A nanobody against 4-carboxymuconolactone decarboxylase, one mutation at a time

The surface covered by this nanobody was a mostly helical patch on a bacterial 4-carboxymuconolactone decarboxylase. A helical stretch near the N-terminus supplied a mix of small, basic and acidic side chains, while an aspartate and a loop from further along the chain completed the site.

Target sequence: MTNPASQHDINSPGNLARRRHGQSVLSEIDGQQGEAVIDSLADINPALAHHVAAFAFGDIYDRPGLDARSRQLVTLGVLTALGGCQPQLRVHLGAALNVGISREEITEALLHAAVYCGFPRALNATFTAREVFTERDDPPAS

Starting nanobody: DVQLQASGGGSVQAGGSLRLSCVASQNIKDFVDMGWYRQVPGSQRERVALIVDDVAFYAGSVEGRFTISRDNAKNSIYLQMNNLKPEDSAVYYCRAREGRAYWGQGTQVTVSS

Predicted starting complex, target first:
Amino acid sequence: MTNPASQHDINSPGNLARRRHGQSVLSEIDGQQGEAVIDSLADINPALAHHVAAFAFGDIYDRPGLDARSRQLVTLGVLTALGGCQPQLRVHLGAALNVGISREEITEALLHAAVYCGFPRALNATFTAREVFTERDDPPAS
Amino acid sequence: DVQLQASGGGSVQAGGSLRLSCVASQNIKDFVDMGWYRQVPGSQRERVALIVDDVAFYAGSVEGRFTISRDNAKNSIYLQMNNLKPEDSAVYYCRAREGRAYWGQGTQVTVSS
Repeated sequence: MTNPASQHDINSPGNLARRRHGQSVLSEIDGQQGEAVIDSLADINPALAHHVAAFAFGDIYDRPGLDARSRQLVTLGVLTALGGCQPQLRVHLGAALNVGISREEITEALLHAAVYCGFPRALNATFTAREVFTERDDPPAS
Repeated sequence: DVQLQASGGGSVQAGGSLRLSCVASQNIKDFVDMGWYRQVPGSQRERVALIVDDVAFYAGSVEGRFTISRDNAKNSIYLQMNNLKPEDSAVYYCRAREGRAYWGQGTQVTVSS
């Protein structure tokens, strides 16, 4: 049963289903670290957490017209060009590795982005990539 | 590994009906979602219907004409396709997701005017 108020209700049956689907996609792409970020939003901005899972992952990332690998490369380029998105860039660098993008392909993508966003953005993104690669080579204690 | 077997495609005149079936090799209660996609040669695959916990979602072009359902006892989902149009001609694929997504092989649907 749906009424006009329930269309904005993130806990309506339809929106619960959309979010559960999106969370499953998010878990495959970003893993437990991405899940933790979304869970951490529940107390302060639950609508944002909902739309990240349901829209970004469920509606967009799960579209069949571009594979997950290619979508991550686009995401890395956009976050690099925006700047100021280091926490999100770290998450998506990890997600890129999880979907099988090599470290060499990541650094090539960041170099390519410099053509359009300039050296400071590409340098900052490359240093962030170094941090992610280092964490994978020497992971912190649990 | 999960296997999905799609069937039920065929040729039909415009206005007719077909029912597609997709049988899974494991208990379909284990999947977060299942759905049907279609692809016309030279075009991208598109989602036609998705079912999550008994809530169904449809592409606008098929809403009101197609119905997705599931039968847990038979480990199957179905797509009932009514009032078919030539534009519905495509290879139809089923998908199931438990995190990772699994695809069935396609079944051809051809609708002639």

Residues are numbered sequentially along each chain, not by an antibody scheme. Every structure and binding outcome here was computed rather than measured.

In the starting model, the binder's CDR1 and CDR2 covered target A17, R18, R20, H21 and S24. CDR3 reached target V25, E28 and D62, and the framework rested against target P64 and G65.

1. V55G: probably a far worse binder than the starting design. In CDR2, V55 had rested against target A17, and with glycine there the nanobody could not be placed reliably. Glycine removes a nonpolar contact and loosens the backbone, and either could have been responsible.

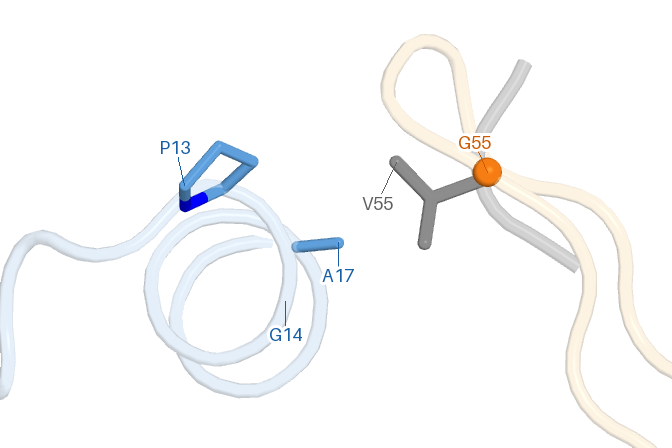
V55G near target P13, G14 and A17, with the old side chain gray, the new one orange and target residues blue. In every panel, a dashed line is a polar contact in that particular model; some don't hold up in repeat predictions, and the text doesn't count them.

2. The predicted interaction between the target and the R100F mutant suffered badly. R100 in CDR3 had only grazed target E28, yet the mutant had no convincing binding mode. So slight a contact does not explain the loss, although a positive charge near that glutamate may have helped.

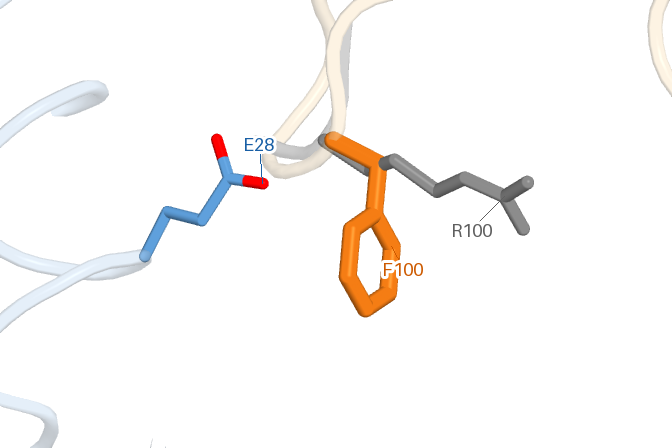
R100F beside target E28.

3. After D33S, the binder showed a large gain in predicted affinity over the parent sequence. The CDR1 aspartate had lain against target H21, and serine kept that contact while adding a hydrogen bond to it. A small, neutral hydroxyl apparently suited the histidine better than a carboxylate did. D33S was carried forward.

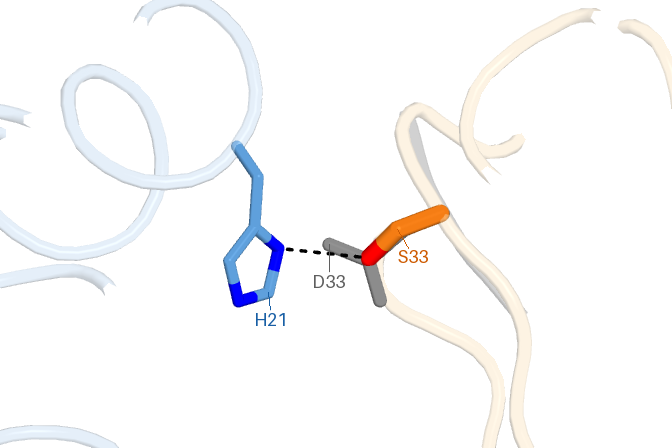
D33S beside target H21.

4. Introduced into the binder, V32Y severely compromised the computed affinity. V32 in CDR1 had fitted against target R20 and S24, whereas the tyrosine mutant gave no dependable complex. The likely reading is that a large aromatic ring had too little room there.

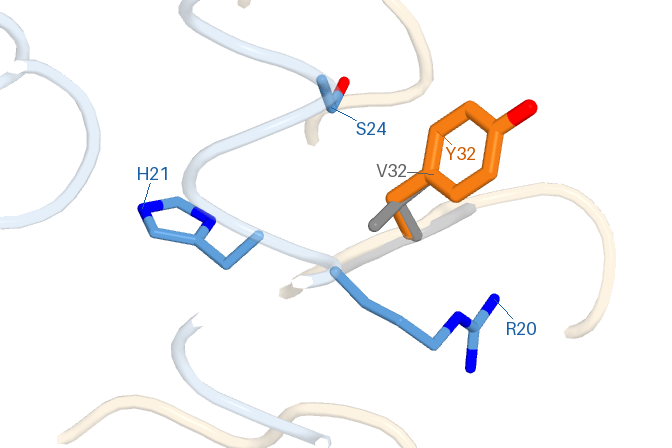
V32Y with target R20, H21 and S24.

5. When G99K was introduced into the parent sequence, predicted binding improved. Like the glycine before it, this CDR3 lysine only brushed target S24 and E28. The new contacts came from its neighbors, as binder R97 and the backbone of E98 both gained hydrogen bonds to target S24. Replacing a flexible glycine may have settled the loop into a better shape. G99K joined D33S in the parent sequence.

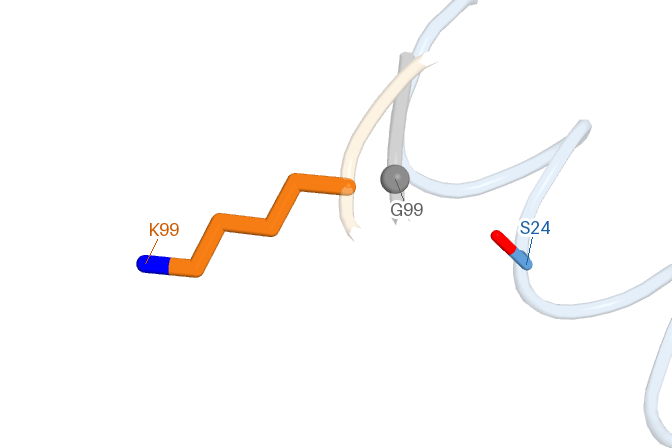
G99K near target S24.

6. D53P: probably a much poorer binder. D53 in CDR2 had formed a salt bridge with target R20, and the mutant's position on the target was uncertain. Proline both removes the charge and constrains the backbone, so this mutant alone could not separate the two effects.

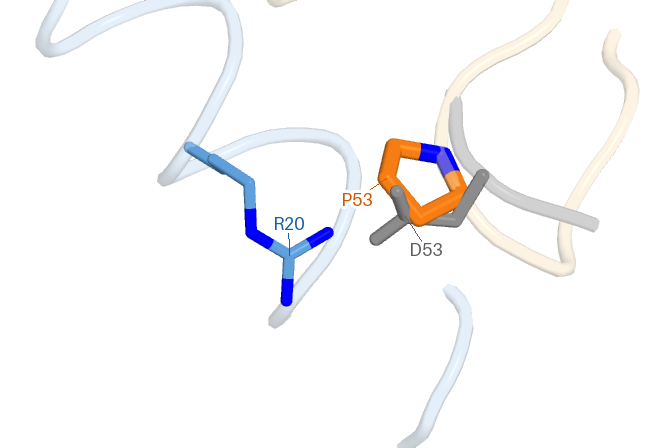
D53P beside target R20.

7. The modelled interaction with the F57W mutant suffered. F57 in CDR2 had lain across target G14, A17 and R18, but tryptophan held only R18. Binder R97 also lost its hydrogen bond to target S24, and binder R100 its contact with target E28. The larger ring may have shifted the nanobody enough to disturb CDR3.

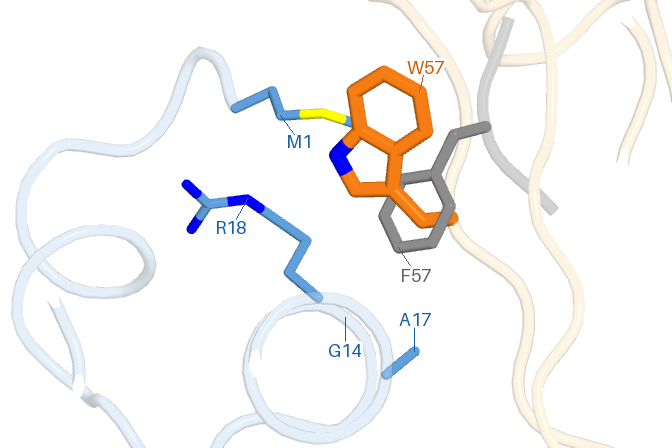
F57W with target M1, G14, A17 and R18.

8. After S33N, the binder showed a large loss in predicted affinity. Serine had touched and hydrogen-bonded to target H21, while asparagine yielded no trustworthy arrangement. Asparagine is also neutral and able to hydrogen-bond, so the position seemed to depend on serine's small size or geometry.

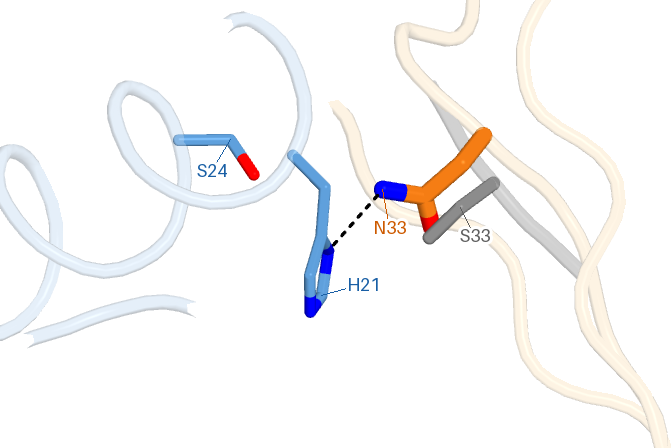
S33N with target H21 and S24.

9. Introduced into the binder, L50Y roughly conserved the predicted affinity. Leucine and tyrosine at this CDR2 position both sat against target H21, which suggested that either an aliphatic or an aromatic surface could support the histidine ring. The parent sequence kept leucine.

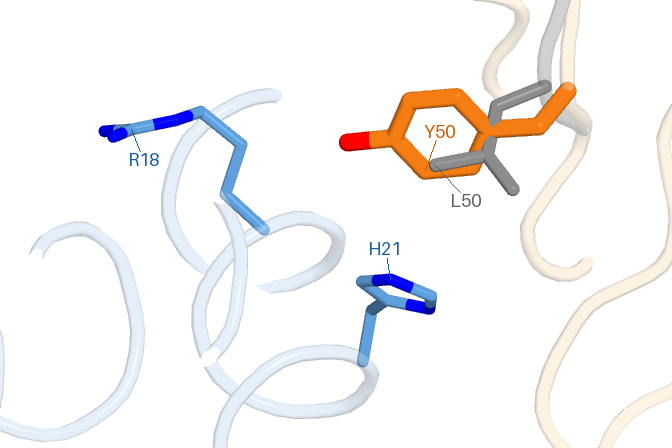
L50Y with target R18 and H21.

10. When V52P went into the parent sequence, modelled binding was greatly weakened. V52 in CDR2 had made a nonpolar contact with target A17, and no well-defined complex emerged with proline. Since proline is nonpolar too, its restricted backbone and missing amide hydrogen were plausible causes.

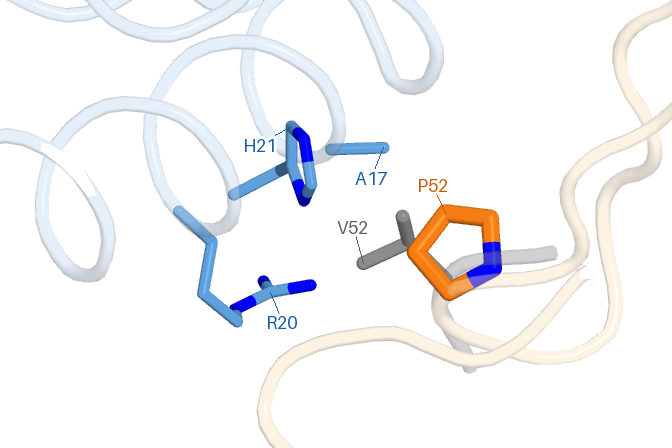
V52P with target A17, R20 and H21.

11. R97F: probably a far weaker binder. From CDR3, R97 had formed salt bridges with target E28 and D62, hydrogen-bonded to S24, and lain along S24 and V25. The mutant could not be placed with confidence. Phenylalanine offers bulk but no polar groups, presumably a poor match for this acidic patch.

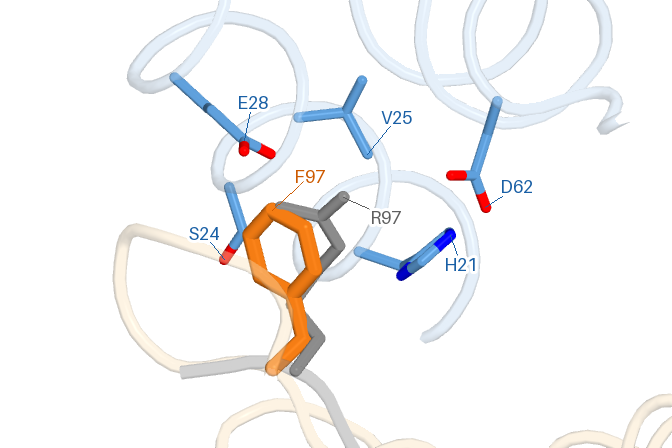
R97F with target H21, S24, V25, E28 and D62.

12. The computed interaction between the target and the L50T mutant suffered. Unlike leucine, threonine made no consistent contact with the target, and binder S33 also lost its packing against target H21. Taken with L50Y, this suggested that position 50 needed enough length to reach the histidine.

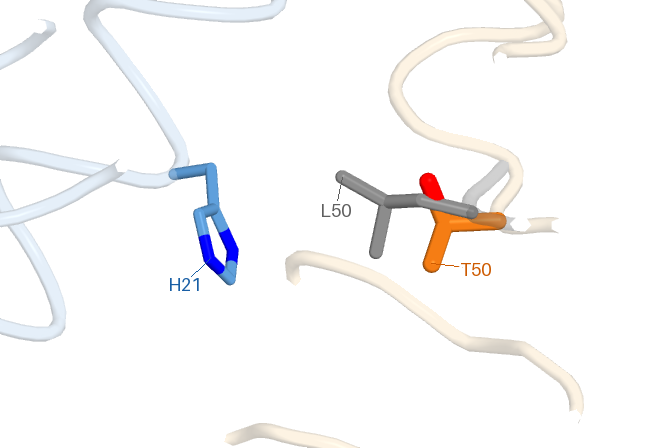
L50T near target H21.

13. After D53S, predicted affinity fell far below that of the parent sequence. Serine could not reproduce the salt bridge to target R20, and the binding mode was left unresolved. Because serine lacks proline's backbone constraint, the lost negative charge became the simplest explanation for both mutants at this position.

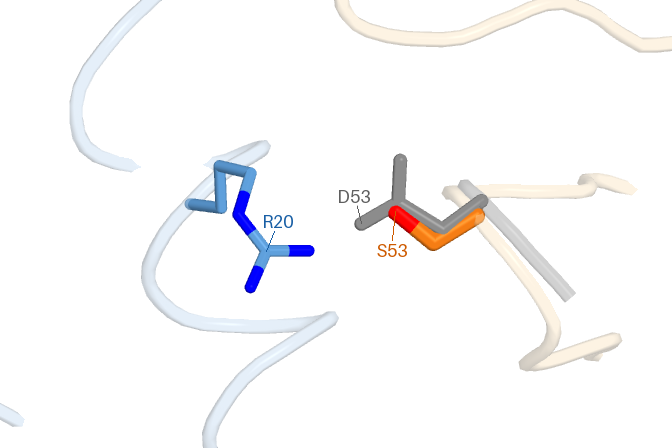
D53S beside target R20.

14. Introduced into the binder, R97T badly compromised the expected affinity. No credible complex replaced the one in which arginine had spanned target S24, V25, E28 and D62. Threonine is polar, but it was probably too short to reach across that patch.

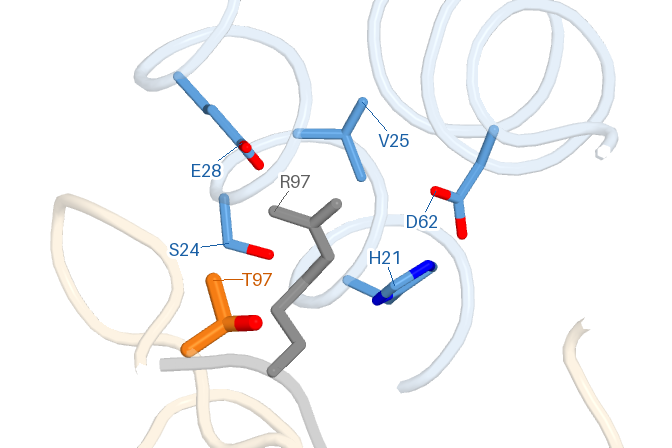
R97T with target H21, S24, V25, E28 and D62.

15. When S33D was introduced into the parent sequence, predicted binding was sharply weakened. This mutation restored the starting residue and removed the hydroxyl beside target H21, leaving the nanobody without a reliable placement. Serine's advantage therefore held with K99 present.

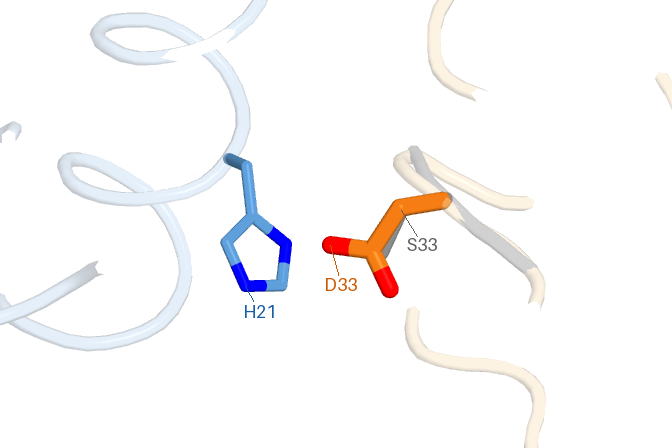
S33D beside target H21.

16. R97H: probably a neutral change. Histidine gave up the salt bridges to target E28 and D62, but it hydrogen-bonded to S24 and E28 and lay against S24, V25 and E28. Binder K99 gained a backbone hydrogen bond to target S24 and a contact with target S27. Meanwhile, binder R45 lost its contact with target P64, and binder E98 its backbone hydrogen bond to target S24. These changes apparently balanced, perhaps because histidine combined the polarity that phenylalanine lacked with more reach than threonine. The parent sequence kept arginine.

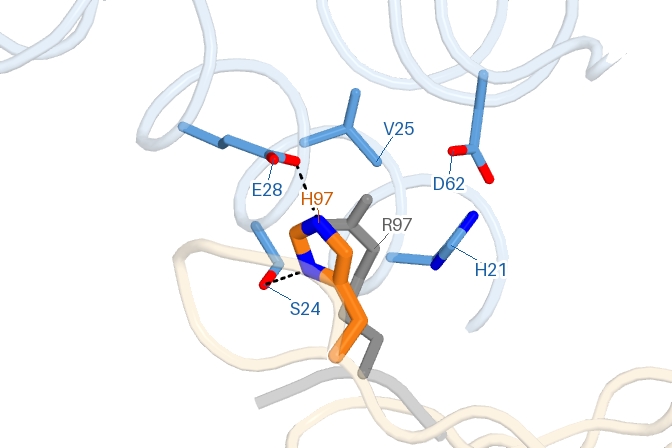
R97H with target H21, S24, V25, E28 and D62.

The best design overall carried D33S and G99K. It was predicted to be a far better binder than the starting nanobody, and its interface was modelled with confidence.

Final sequence: DVQLQASGGGSVQAGGSLRLSCVASQNIKDFVSMGWYRQVPGSQRERVALIVDDVAFYAGSVEGRFTISRDNAKNSIYLQMNNLKPEDSAVYYCRAREKRAYWGQGTQVTVSS

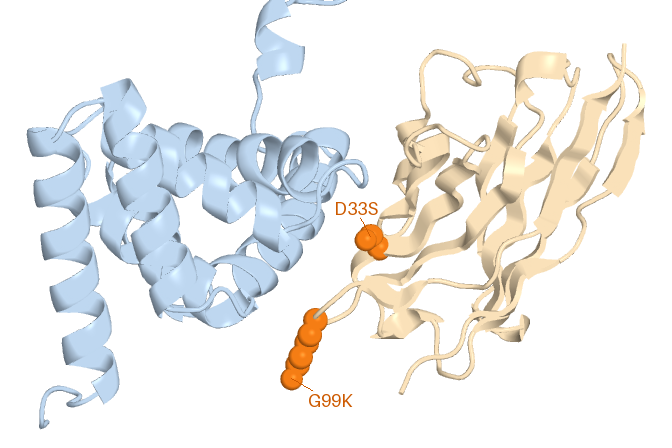
The whole final complex, with the target pale blue, the binder pale orange and the side chains from D33S and G99K as orange spheres.

Around target H21, the predictions favored serine at binder position 33 and a larger side chain, leucine or tyrosine, at 50. They favored keeping binder V52, V55 and F57 as a nonpolar cover for target A17, with a compact V32 against target R20 and S24 and an acidic D53 paired with R20.

In CDR3, they favored a polar side chain with reach at 97, arginine or histidine, facing target S24 and E28. Lysine was preferred to glycine at 99, possibly for loop shape, and arginine to phenylalanine at 100. Binder R95 paired with target D62, and framework Y37, Q44 and R45 covered target P64 and G65, but those positions went untested.

The changes to avoid, by these predictions, were extra aromatic bulk at 32 or 57, aspartate or asparagine at 33, and proline at 52 or 53. Shortening 50 or 55, removing the charge at 53, and placing phenylalanine or threonine at 97 were also disfavored.